Fitting a nanobody to a MoaF-like protein

The surface our binder covers is a patch of strands and neighboring loops, where exposed hydrophobic side chains lie among charged and polar ones. It belongs to a MoaF-like domain-containing protein from Conidiobolus coronatus, and the binder is a nanobody of 116 residues. Nothing here is measured in a laboratory: every structure and every effect on binding is a model's prediction.

Here is the target: MKYFLTILFATIFGLSTTVSARLTTNPLIGKTLKFSYPKEGYEYISKYLNETHLEWKILKTPDNQPVRTGTEAYTFRKIAKNIYFISWSEANGTDVIHIIDMNESKIFAHITFKDEQNPDGRRKKLNREGFVIDQT

And here is the starting nanobody: QVQLVESGGGLVQPGGRLRLSCAASGFTFSRALMQWYRQSPGTERELVAAIAGGSGYADYGDSVKGRFTISRDNAKTTVYLEMNSLKPEDTATYYCSAAIDAKEYWGRGTQVTVSS

Numbering runs sequentially along each chain, without an antibody scheme. At the outset, the binder's L33 in CDR1 and A50, Y57 and D59 in CDR2 gather around the target's F131. Its framework L47 rests on the target's P38, while CDR3 reaches the target's M102, S105, I133 and D134. Every change is made in the binder, and each round builds on the current lead.

We begin by evaluating Y57K, which is predicted to hurt binding badly. The CDR2 tyrosine lies against the target's E129 and F131; with lysine, the model cannot settle on a placement for the nanobody. A positive charge might seem a good partner for glutamate, but it apparently cannot replace the ring's broad surface.

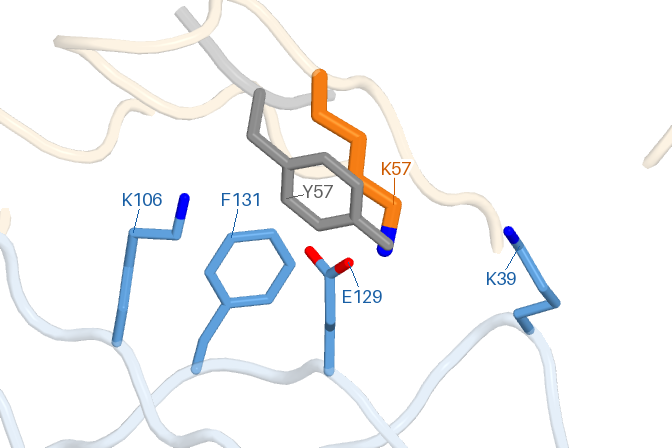
Y57K near the target's K39, K106, E129 and F131, with the old side chain in gray, the new one in orange and target residues in blue. In every panel, a dashed line is a polar contact in that particular model; the description keeps to bonds found in a majority of the models.

The summary for D59A/A99T/D101E is a large predicted setback, with no reliable complex. The binder's D59 touches the target's P38, K39 and F131 and hydrogen-bonds to the K39 backbone, while A99 and D101 in CDR3 only graze the surface. Alanine removes a charge near the target's E40 but cannot make that bond. This may be the cost, though the changes cannot be separated.

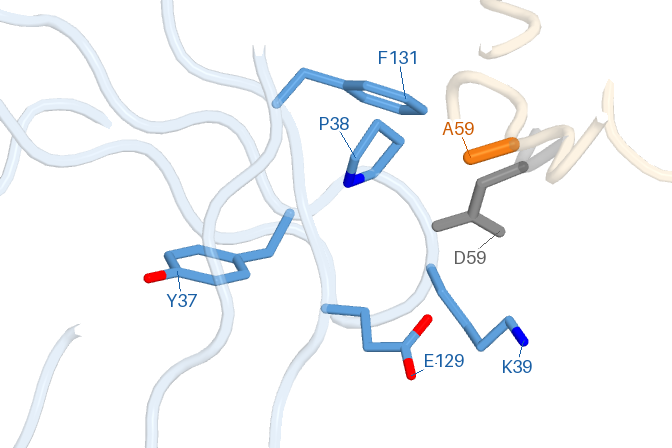
D59A with the target's Y37, P38, K39, E129 and F131.

Applied to the starting design, D101N/A102G/E104Q favors predicted binding and becomes the current lead. Within CDR3, N101 still brushes the target and Q104 keeps its contact with the target's I133. G102 gives up alanine's packing against the target's M102 and I133 but retains the backbone hydrogen bonds to S105 and D134. The contacts reveal no obvious gain; shedding negative charge near the target's D134 may help, as may glycine's flexibility.

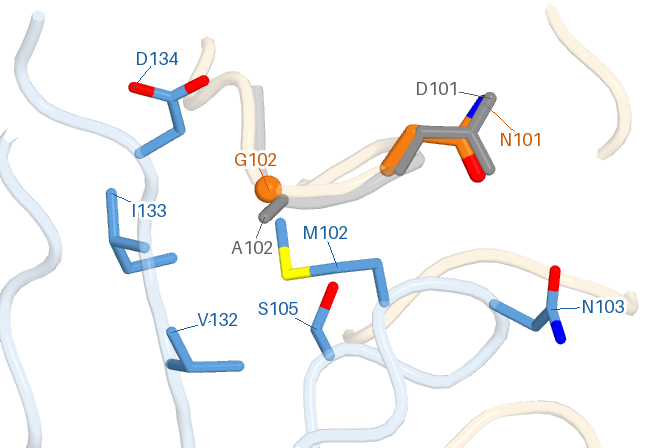
A102G and D101N with the target's M102, N103, S105, I133 and D134.

Following L33K/S55Q/G102N, the complex shows severely impaired predicted binding, and its arrangement becomes uncertain. Lysine puts a charge where leucine meets the target's F131. Glutamine lengthens a CDR2 serine that hydrogen-bonds to the target's E104, and asparagine adds bulk where the CDR3 backbone runs close to the target. Any of these could be responsible.

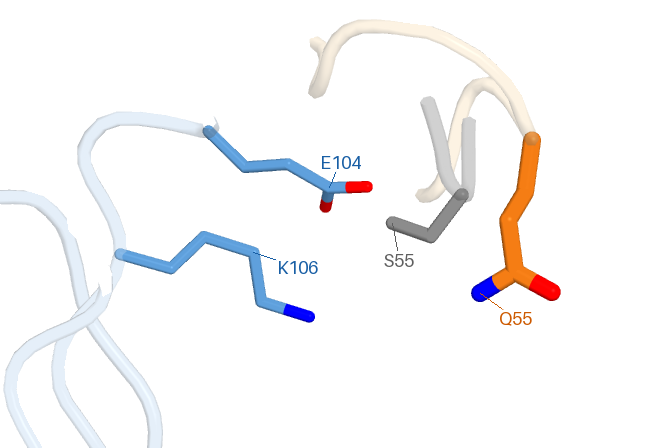
S55Q, overlaid on the earlier design's pose, with the target's E104 and K106.

Next we evaluate I100L, which hurts binding in the model. Neither side chain at this CDR3 position touches the target consistently, so the effect is probably indirect. The binder's Y57 gains contact with the target's K106, and its Y60 gains a backbone bond to K39, but G102 loses its bond to the target's D134. Isoleucine may help hold the loop in shape.

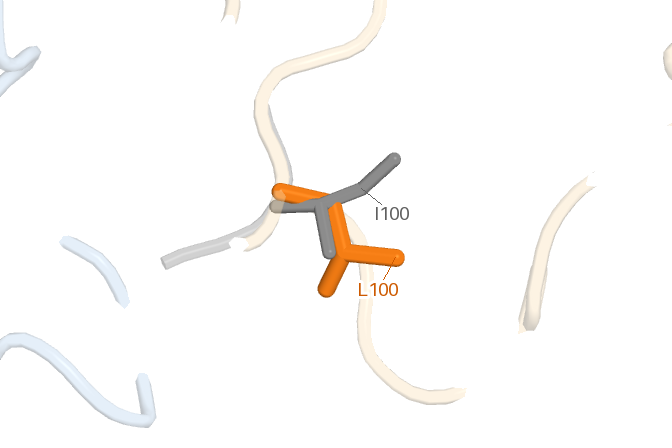
I100L, with no target residue close enough to be drawn.

L33H/S55L/Y57V amounts to a large predicted setback. The lead uses these positions to touch the target's S105 and F131, hydrogen-bond to its E104, and cover its E129. The variant makes the first more polar, removes a hydroxyl from the second and shrinks the third. No trustworthy placement emerges, and we cannot apportion the blame.

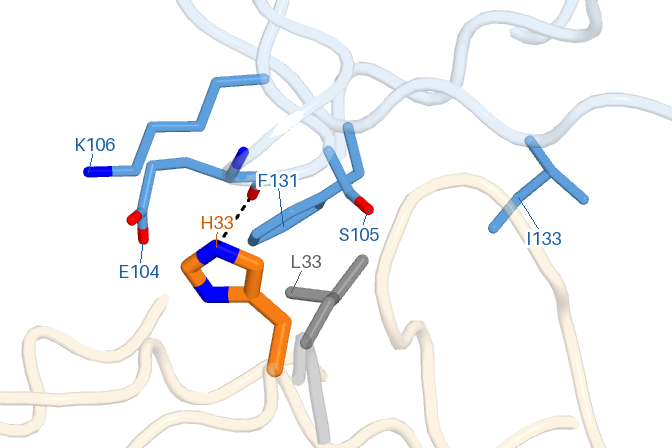
L33H with the target's E104, S105, K106, F131 and I133.

Applied to the current lead, A50M/G54P/N101R disfavors predicted binding. Each new side chain finds something to touch: M50 reaches the target's P38 as well as F131, P54 presses against E104, and R101 leans on M102. Meanwhile, the binder's A52, Y57 and D59 lose contact with the target's K106, E129 and F131, respectively. The added bulk seems to displace its neighbors.

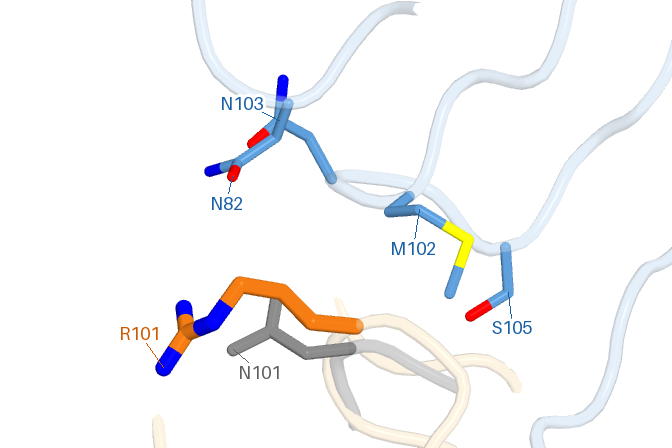
N101R with the target's N82, M102, N103 and S105.

Following S55L alone, predicted binding is greatly impaired, and the model cannot dock the nanobody with confidence. Serine engages the target's E104 through both backbone and side chain, whereas leucine presents a larger, greasy group to that carboxylate. This change could therefore be enough to explain the result for L33H/S55L/Y57V.

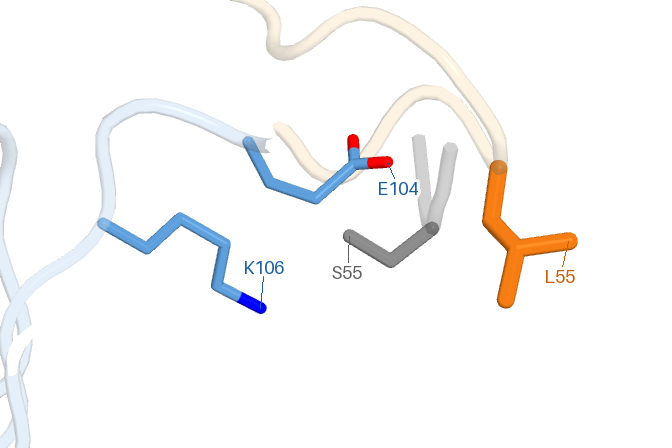
S55L with the target's E104 and K106.

Now we evaluate L33W, which helps predicted binding greatly and gives us a new lead. Leucine touches the target's S105 and F131. Tryptophan spreads across K106, E129, G130 and F131, and hydrogen-bonds to the G130 backbone. Around it, the binder's Q35 and L47 take over from A50 and Y57 against the target's F131, A50 moves to P38, and A52 leaves K106. Glycine has no side chain, so the target's G130 plausibly leaves a shallow space that a flat ring can fill.

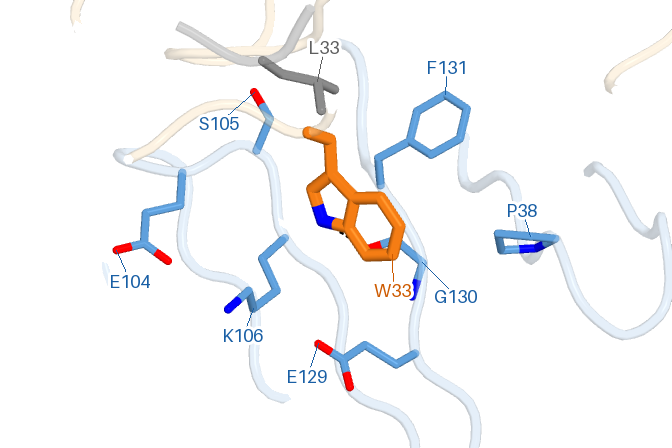
L33W with the target's S105, K106, E129, G130 and F131.

For W33Y/G54S, the verdict is a predicted improvement, and we carry both changes forward. Tyrosine gives up the target's E129 and the bond to G130, but still covers K106, G130 and F131 and now touches S105. In CDR2, S54 adds a hydrogen bond to the target's E104. The binder's A50 returns to F131 and its N101 bonds to the target's N103 backbone, although D59, A99 and I100 lose contacts. The new polar bonds may outweigh those losses, but neither change can take the credit alone.

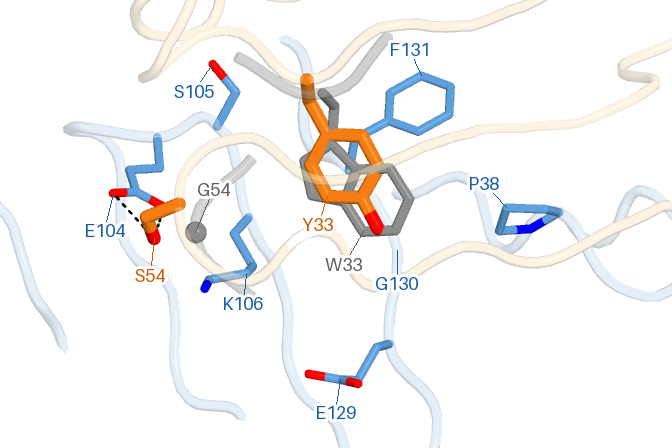
W33Y and G54S with the target's E104, S105, K106, G130 and F131.

Made on this lead, Y33L/G102Y strongly disfavors predicted binding. Leucine touches the target's S105, F131 and I133 but leaves K106 and G130. Y102 rests against the target's D134 without glycine's backbone bonds. The whole nanobody shifts, and its Q35 and L47 come off the target's F131. Fresh contacts from the binder's S55 and Y57 apparently cannot compensate.

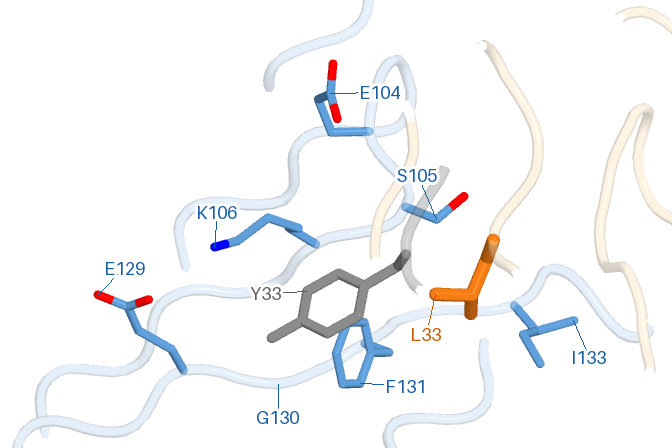
Y33L with the target's S105, K106, G130, F131 and I133.

Following Q35K, the complex shows far weaker predicted binding and no dependable arrangement. The binder's glutamine sits against the target's F131, with I133 nearby. Lysine would probably bury a charge in these hydrophobic surroundings, with nothing to replace the water it sheds.

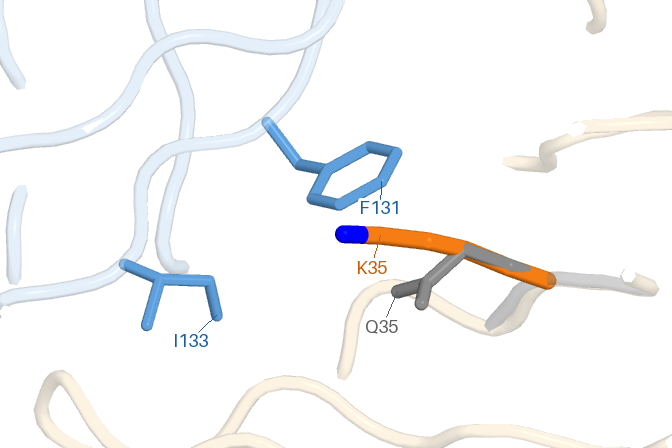
Q35K, overlaid on the earlier design's pose, with the target's F131 and I133.

We then evaluate Y33P/D59N, which sharply hurts predicted binding. Proline touches the target's E104, S105 and F131 but leaves K106 and G130, while N59 keeps aspartate's contact with P38. The binder's R45 and N101 lose hydrogen bonds to the target's K60 and N103, and its Y57 leaves E129. Losing the aromatic ring is the likelier cause, though it is not tested alone here.

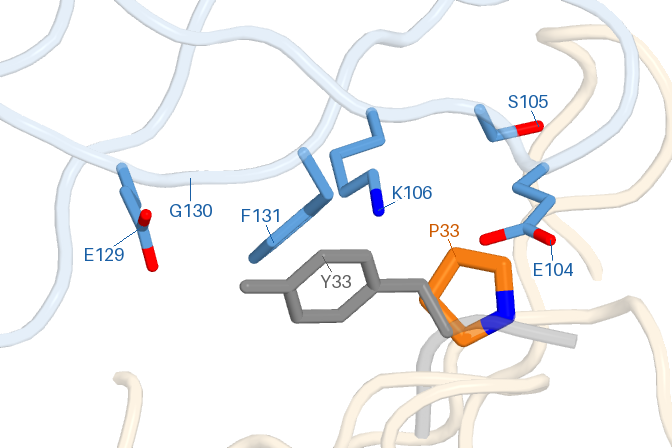
Y33P with the target's E104, S105, K106, G130 and F131.

In summary, A50L is a predicted setback. Leucine touches the same target residues as alanine, P38 and F131, but the binder's L47 loses F131, its D59 slides from P38 to K39, and its R45 loses the bond to K60. New backbone bonds from CDR3 do not make up the difference. As with methionine earlier, a larger side chain here seems to crowd the interface.

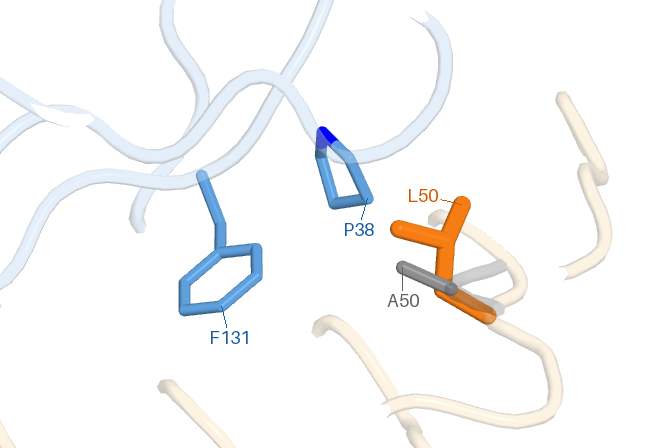
A50L with the target's P38 and F131.

Applied to the current lead, Y33I/S54T heavily disfavors predicted binding, leaving the nanobody without a convincing placement. Isoleucine lacks the flat ring that covers the target's G130 and F131. Threonine keeps a hydroxyl but adds a methyl group where serine bonds to the target's E104. Either branched side chain could fit poorly.

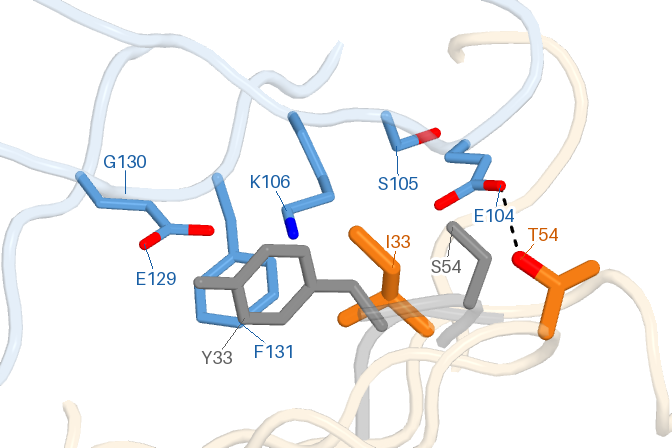
Y33I and S54T with the target's E104, K106, G130 and F131.

Following N101T, predicted binding is essentially unchanged, and the lead stays as it is. Threonine keeps the backbone bond to the target's S105 and trades asparagine's bond to N103 for a backbone bond to M102. The binder's S54, D59 and I100 also gain contacts, without a net benefit. Either small polar residue seems to serve.

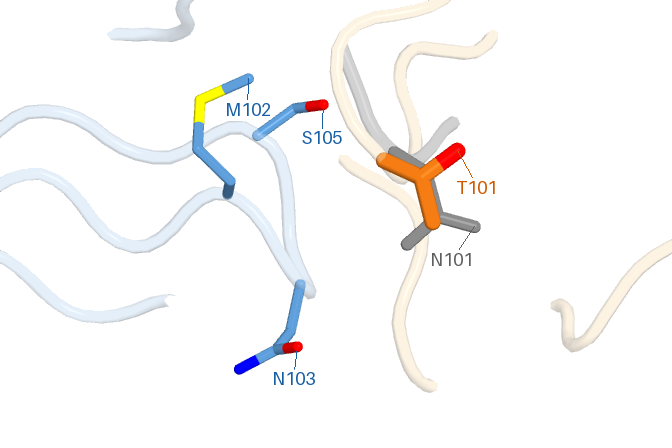
N101T with the target's M102, N103 and S105.

The best design is therefore the one reached with W33Y/G54S. It differs from the start by L33Y/G54S/D101N/A102G/E104Q, has a confidently modelled interface, and is predicted to bind far better.

Here is its sequence: QVQLVESGGGLVQPGGRLRLSCAASGFTFSRAYMQWYRQSPGTERELVAAIAGSSGYADYGDSVKGRFTISRDNAKTTVYLEMNSLKPEDTATYYCSAAINGKQYWGRGTQVTVSS

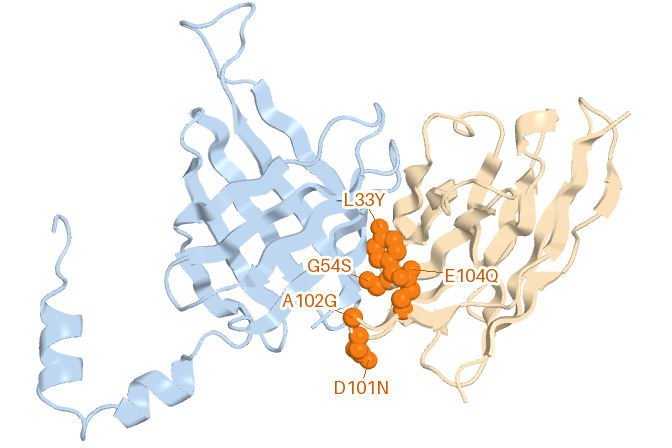
The whole final complex, with the target in pale blue, the binder in pale orange and the side chains that differ from the start as orange spheres.

So what does this target want? The predictions favor a binder that surrounds the target's F131 and covers the neighboring G130 and K106 with a large aromatic side chain, tyrosine or tryptophan, at binder position 33. Around that ring, they favor an uncharged Q35 and a small A50, with L47 bridging the target's P38 and F131, and Y57 lying against its E129.

At the edges, the predictions favor small polar residues. The binder's S54 hydrogen-bonds to the target's E104, a role S55 plays in an earlier lead. CDR3 does well with isoleucine at 100, asparagine or threonine at 101, glycine at 102 and glutamine at 104, keeping its backbone bonded to the target's S105 and D134 and Q104 against I133.

The clearest things to avoid, each predicted to hurt on its own, are lysine at binder positions 35 or 57 and leucine at 50, 55 or 100. Losing the ring at 33 or enlarging 102 also looks unfavorable, though that evidence comes largely from combined changes. On this surface, an extra contact tends to earn little in the predictions if it pushes its neighbors out of place.